# Fitting a nanobody to a helical DUF3572 protein

How does a binder grip a surface where greasy side chains sit right beside charged ones? Covering the former releases water, while covering the latter is costly unless they find new polar partners. That is the problem posed by this largely helical site on a DUF3572 family protein from Paracoccaceae. Every structure and every binding change below is a model's prediction, not a measurement.

Target: MKNPGKPPVYGREAAETLGAQALEWLAGDPERLTGFLGASGLSPRELMTRASDPAILGAILDHLMTSDDLVMAFCDAMGLSYLAPQAARAVLPGGETWHWT

Starting nanobody: QVQLQESGGGLVQPGGSLTLSCAASGYTPNIIISGWFRQAPGKENEGVAAIIVRTGLITYADSVKGRFTISRDNAKDTVYLRMNSLKPEDTAIYYCASVKVEPRVGLINYYWGQGTQVTVSS

Folding the sequences together gives this model.
Amino acid sequence: MKNPGKPPVYGREAAETLGAQALEWLAGDPERLTGFLGASGLSPRELMTRASDPAILGAILDHLMTSDDLVMAFCDAMGLSYLAPQAARAVLPGGETWHWT
Amino acid sequence: QVQLQESGGGLVQPGGSLTLSCAASGYTPNIIISGWFRQAPGKENEGVAAIIVRTGLITYADSVKGRFTISRDNAKDTVYLRMNSLKPEDTAIYYCASVKVEPRVGLINYYWGQGTQVTVSS
Repeated sequence: MKNPGKPPVYGREAAETLGAQALEWLAGDPERLTGFLGASGLSPRELMTRASDPAILGAILDHLMTSDDLVMAFCDAMGLSYLAPQAARAVLPGGETWHWT
Repeated sequence: QVQLQESGGGLVQPGGSLTLSCAASGYTPNIIISGWFRQAPGKENEGVAAIIVRTGLITYADSVKGRFTISRDNAKDTVYLRMNSLKPEDTAIYYCASVKVEPRVGLINYYWGQGTQVTVSS
């Protein structure tokens, strides 16, 4: 981890903001966004309808954290602690109750 | 900051065709998804088609698969819905929609056109 520090603390609004930033970052690279849609089972129509849904934003952060390379690239691009996605994810609605289709 | 303008609606007979257009103006960078919704009298809003701007990945509602085609002209910031084999059930107001994400503030904005009426009647 390139930027270890004390864990950031996220409120719900700040966590949703981070999720939205992650969505935009993924959408800037066709392979990254396609990877998320494939892994999540979401269609473009579903993403269009639910892009601001906190559960979807949490799933985006989960996807980032599946690969050290992916999460580090995002955090480096945003100037964030490498602990930020995990901290934000913890305050967003249930990834474990989400069933990908 | 983004305005969407639909055009191309009208009255058409069953089996006919129409093409809707949606031109985006204003500050259009960071639009990530464009699509079409429709609302028929007495029914809930239905997502008809969506396209991911940068990949071209597309999905359709089951009710329109094989009859409707979405496309996007990135140079003109315009999305199209080509509607063939129209049925009375396709009668609705059709709305263009776009999803934009503001990276600095992490704000997800939805933009909607004013809607264009499509009427399929004999």

Numbering is sequential along each chain, not an antibody scheme. Substitutions are always in the nanobody, and each mutant is compared with the parent sequence, the best design so far. They carry forward only where noted.

1. G35→M + A50→Q. G35, in CDR1, grazes target M48, while A50, in CDR2, packs against target P44, R45 and M48. Upon these substitutions, the complex is predicted to form far less readily. No reliable pose emerges, perhaps because one or both longer side chains lack room.

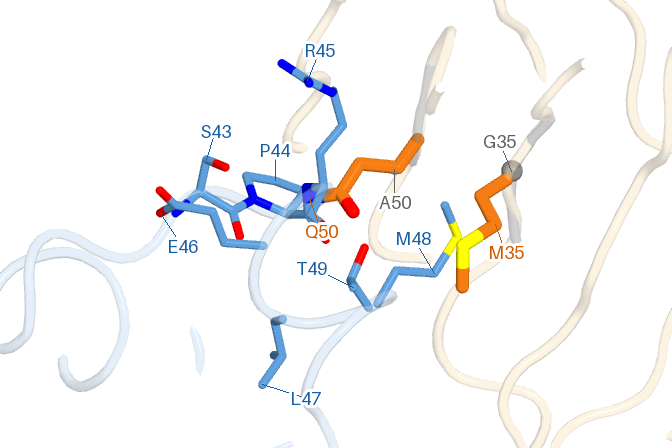
G35→M + A50→Q laid onto the parent's pose near target P44, R45 and M48, with old side chains gray, new ones orange and target residues blue. Here and below, any dashes link polar atoms that lie close in one sampled model; a bond that most other predictions lack is treated as absent in the text.

2. T55→P + L57→I. These CDR2 residues rest on target P30 and P44, respectively. Per the model, the pair appears to boost binding, giving a new parent. P55 stays on target P30, and I57 adds target T34 to its P44 contact. A less polar residue beside the target's proline may help, as may the extra packing.

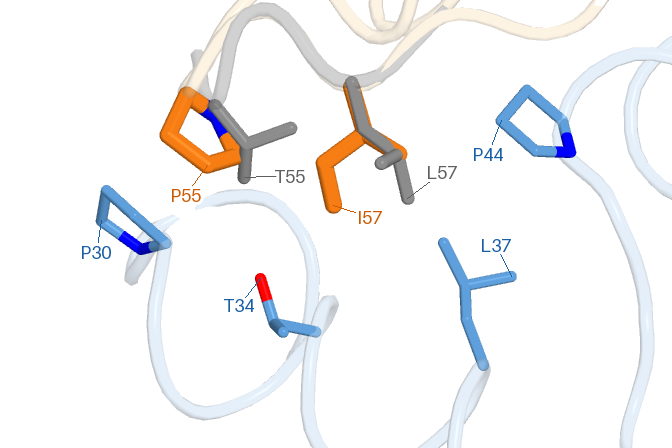
T55→P + L57→I near target P30, T34 and P44.

3. I33→L + I52→V + P55→V. I33, in CDR1, touches target L47 and M48; I52, in CDR2, touches target L33, L37 and P44; P55 sits on target P30. What the trio does to predicted binding is strengthen it greatly, and all three carry forward. The nanobody's L33 adds target P44, V52 gives up target L37, and V55 spans target G28, D29 and P30. I57 shifts onto target L33. Since everything stays nonpolar, better shape matching is the likely reason, though no single substitution can take the credit.

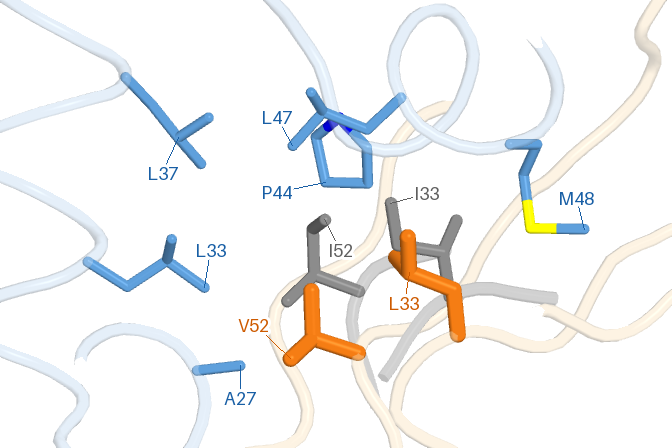
I33→L and I52→V among target L33, L37, P44, L47 and M48.

4. G35→S + I57→V + I108→L. G35 skims target M48, I57 meets target L33, and I108, in CDR3, lies against target A20, A51 and S52. With these substitutions, the modelled complex forms much less readily and has no dependable pose. Even serine may crowd position 35, but the other two changes could equally be responsible.

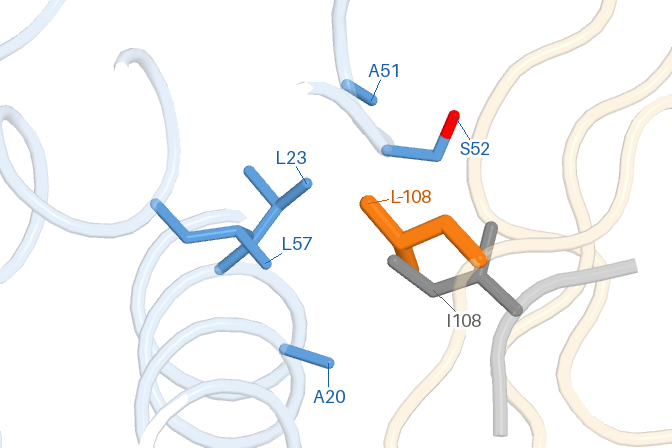
I108→L near target A20, A51 and S52.

5. L33→I + R104→F + I108→L. The nanobody's L33 contacts target P44, L47 and M48. In CDR3, R104 hydrogen-bonds through its backbone to target Q21, and I108 covers target A20, A51 and S52. In the prediction, this set appears to compromise binding severely. L108 keeps its partners, but I33 loses target P44, F104 makes no stable contact, and neighboring P103 loses its own backbone bond to target Q21. The loop may be slipping off that glutamine.

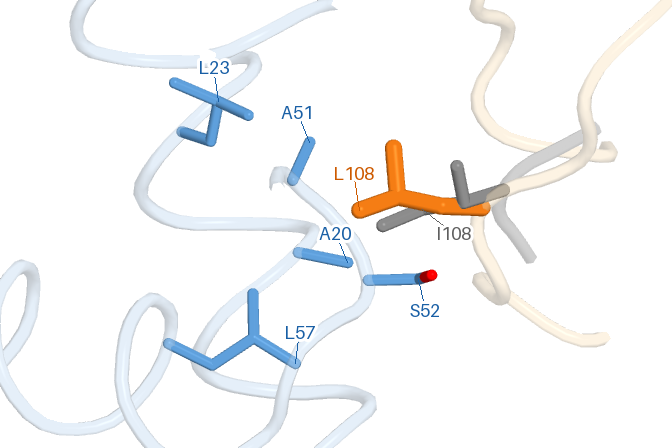
I108→L with target A20, L23, A51 and S52.

6. V99→D + Y110→D. Both CDR3 residues touch target M48, and Y110 also packs against target T49 and S52 and hydrogen-bonds to target A51 and S52. What the aspartates do to computed binding is weaken it drastically. The model finds no convincing pose. Burying carboxylates against a methionine is probably expensive, and aspartate cannot replace a tyrosine's broad ring.

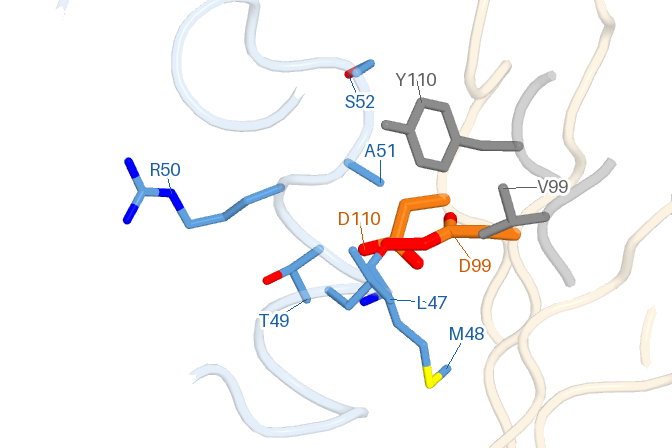
V99→D + Y110→D beside the target stretch from L47 to S52.

7. V101→G + I108→L. V101, in CDR3, sits on target A20 and E24, and I108 on target A20, A51 and S52. Upon this change, the complex is expected to form far less readily. G101 only brushes target E24, and L108 loses target S52. Glycine likely leaves a gap against the helix and loosens the loop.

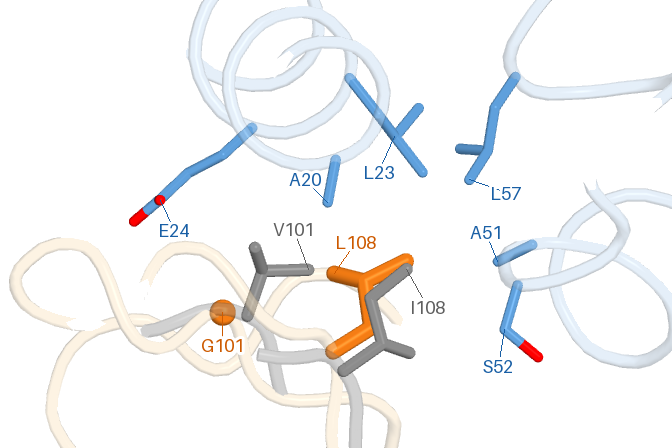
V101→G + I108→L near target A20, E24, A51 and S52.

8. R104→A + G106→A. R104 makes its backbone bond to target Q21, while G106, also in CDR3, lightly touches target T17, A20 and Q21. Per the model, the alanines appear to compromise binding badly. A106 packs against all three, yet positions 103 and 104 both lose their bonds to target Q21. Alanine can form the same backbone bonds as arginine, so a shift in the loop seems likely.

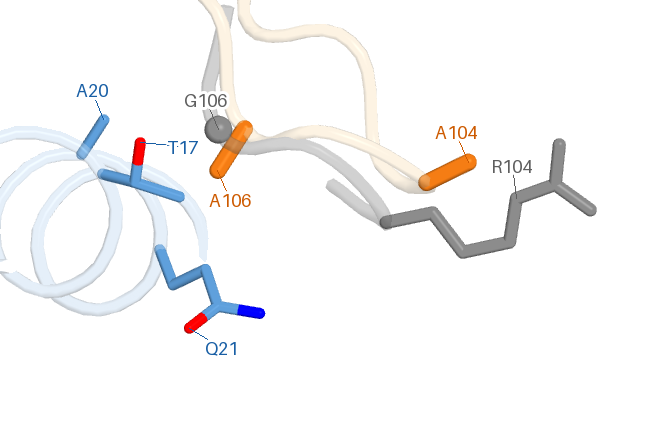
R104→A + G106→A beside target T17, A20 and Q21.

9. R54→M + T59→R. In CDR2, R54 grazes target A27 and G28. T59 packs against target S43, P44 and R45 and hydrogen-bonds to that arginine's backbone. The predicted effect on binding is to weaken it sharply, leaving no trustworthy pose. A long, positive side chain beside target R45 could bring both crowding and repulsion.

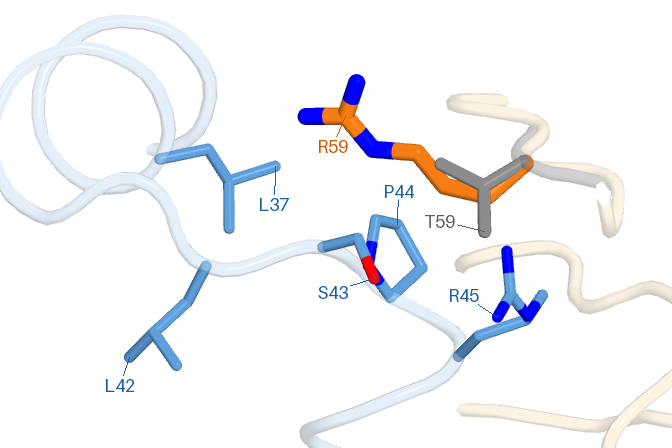
T59→R laid onto the parent's pose near target S43, P44 and R45.

10. S34→V + R54→N. S34, in CDR1, just reaches target M48, and R54 skims target A27 and G28. Upon substitution, the modelled complex forms far less readily. Both new residues remain marginal, while A50 loses target M48, and T59 and R104 lose their hydrogen bonds to the target. The local contacts do not explain these wider losses.

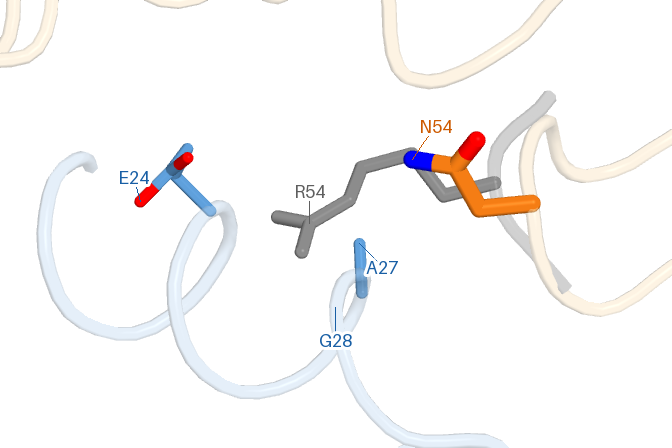
R54→N near target E24, A27 and G28.

11. A50→V + R54→H + I108→V. A50 sits against target P44, R45 and M48, R54 brushes target A27 and G28, and I108 meets target A20, A51 and S52. According to the prediction, the trio appears to compromise binding heavily. V50 and V108 keep their partners and H54 grazes target A27, but the nanobody's L33, F37 and I57 each lose a contact. Extra bulk at 50 may push these neighbors away.

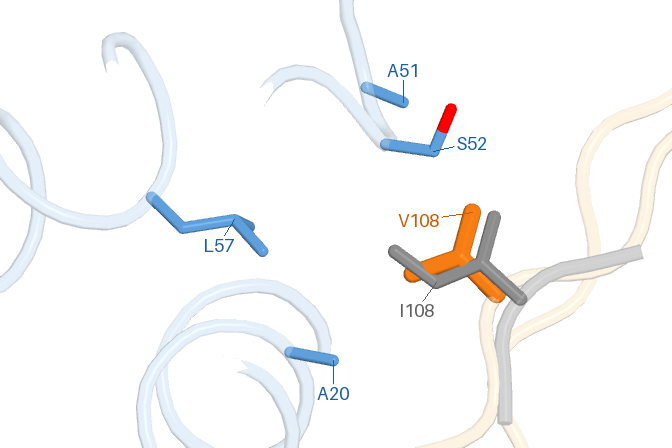
I108→V facing target A20, A51 and S52.

12. L33→N + V101→Y. The nanobody's L33 lies on target P44, L47 and M48, and V101 on target A20 and E24. What this pair does to expected binding is weaken it greatly, with no pose the model can settle on. Asparagine brings an amide to a greasy patch, and tyrosine may be too big to lie against the helix.

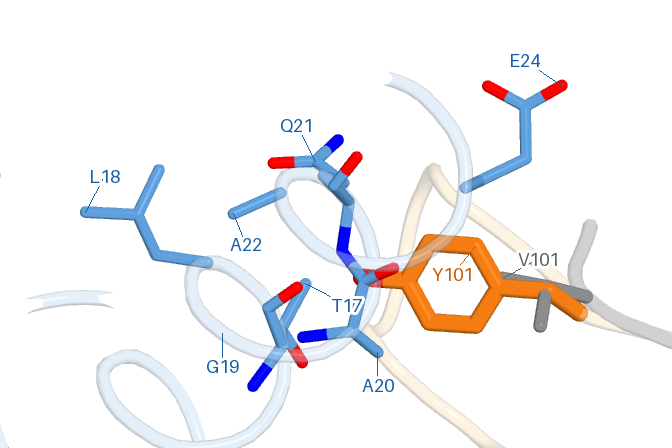
V101→Y laid onto the parent's pose near target A20, Q21 and E24.

13. G35→L + V55→E. G35 is in faint contact with target M48, and V55 covers target G28, D29 and P30. With both substitutions, the complex is predicted to form much less readily. No reliable pose appears, as with the earlier replacements of G35. Leucine may not fit, and glutamate could be repelled by target D29.

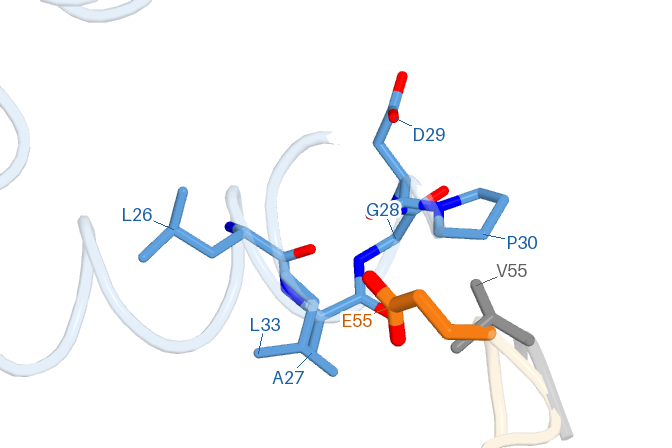
V55→E laid onto the parent's pose near target G28, D29 and P30.

14. A50→F + V52→S. A50 touches target P44, R45 and M48, and V52 touches target L33 and P44. Per the model, this mutant appears to compromise binding severely. F50 keeps the same partners, but S52 only skims target L33, and the nanobody's G47 loses its backbone bond to target R45. The ring may wedge the surfaces apart while serine gives up nonpolar packing.

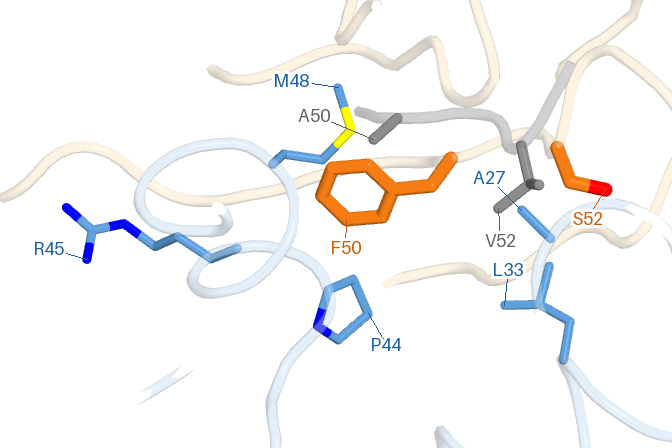
A50→F + V52→S among target L33, P44, R45 and M48.

15. S34→R + G106→D. S34 grazes target M48, and G106 grazes target T17, A20 and Q21. The computed effect on binding is to weaken it greatly. R34 remains marginal. D106 gains a hydrogen bond to target Q21 but sits close to target E24, where repulsion between like charges may outweigh that gain.

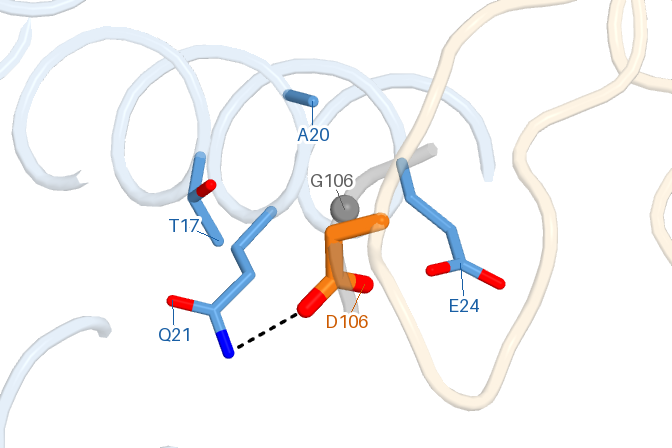
G106→D beside target T17, Q21 and E24.

16. V101→I + V105→T. V101 rests on target A20 and E24, and V105, also in CDR3, lightly touches target T17 and Q21. Upon these substitutions, the complex is predicted to form more readily, and this mutant becomes the parent. I101 additionally reaches target L23, while T105 stays peripheral. One extra carbon plausibly fills space against the helix, though threonine's greater polarity may also help.

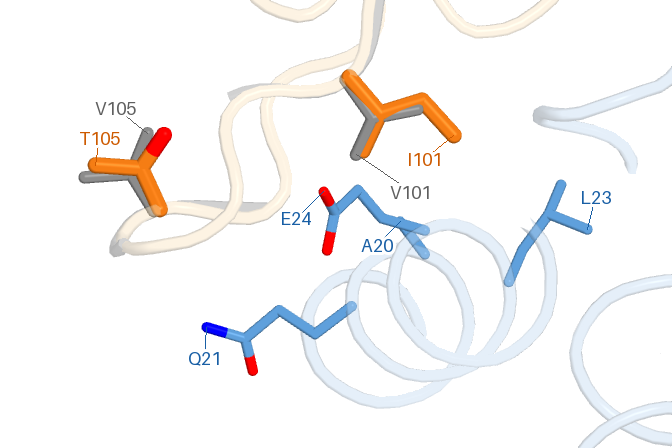
V101→I + V105→T near target A20, Q21, L23 and E24.

17. A50→S + R54→Y + P103→V. A50 packs against target P44, R45 and M48. In this parent, R54 forms a salt bridge with target E24, while P103 packs against that glutamate and bonds through its backbone to target Q21. In the model, the trio appears to compromise binding badly. V103 keeps both contacts, but S50 loses target M48 and Y54 cannot make the salt bridge. Either loss could contribute.

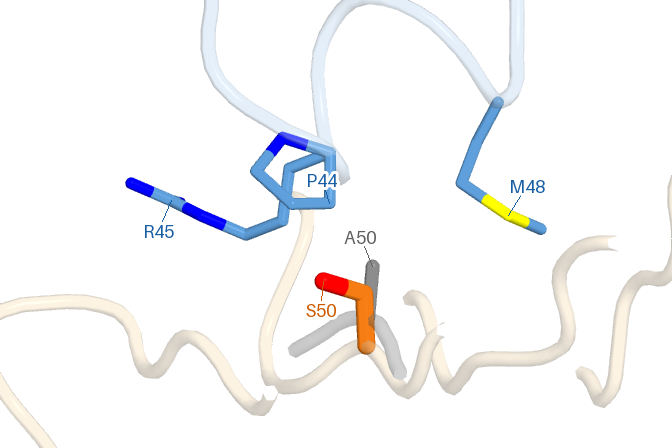
A50→S facing target P44, R45 and M48.

18. V55→I + G106→R. V55 spans target G28, D29 and P30, and G106 skims target T17, A20 and Q21. What the pair does to predicted binding is weaken it, though less drastically than the other setbacks. I55 adds target A27 and L33, and R106 lies on target T17. However, I32 loses target A27, I57 loses target L33, and R54's salt bridge breaks. The added bulk may simply displace existing contacts.

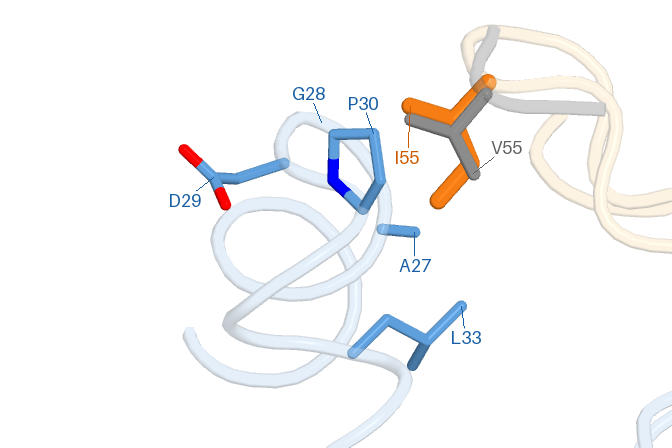
V55→I against target A27, G28, D29, P30 and L33.

The best design is mutant 16, which differs from the start by I33→L + I52→V + T55→V + L57→I + V101→I + V105→T. It is predicted to bind far better, with a confidently modelled interface.

Final nanobody: QVQLQESGGGLVQPGGSLTLSCAASGYTPNIILSGWFRQAPGKENEGVAAIVVRVGIITYADSVKGRFTISRDNAKDTVYLRMNSLKPEDTAIYYCASVKIEPRTGLINYYWGQGTQVTVSS

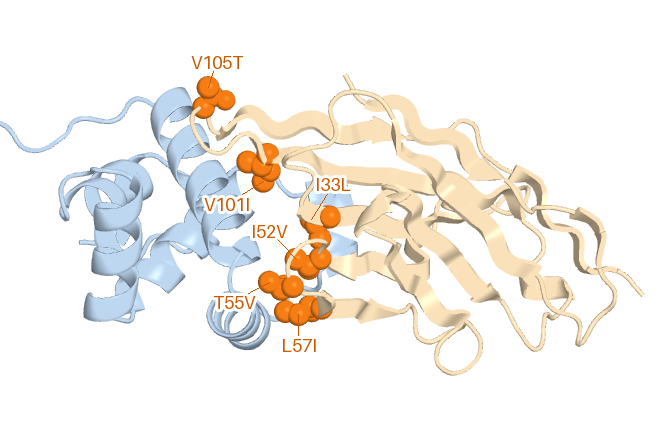
The final complex, with the target pale blue, the nanobody pale orange and the side chains that differ from the start as orange spheres.

So what does this target want? Every mutant changes several residues, so preferences at single positions are inferences. The predictions favor closely fitted nonpolar side chains around target P44, L47 and M48: leucine at nanobody position 33, alanine at 50 and valine at 99, supported by F37. They favor valines at 52 and 55 and isoleucine at 57 along target G28 to L33, and isoleucines at 101 and 108 around target A20.

Polar anchors complete the modelled interface. The nanobody's G47, T59 and Y60 hydrogen-bond to target R45, the backbone at 103 and 104 holds target Q21, Y110 bonds to target A51 and S52, and R54 pairs with target E24.

The predictions disfavor mutants that replace the glycines at 35 or 106, alanine at 50, or the arginines at 54 or 104. They also argue against polar groups on the greasy patch and like charges near target E24, D29 or R45. Above all, they favor small adjustments of shape that leave the existing anchors in place.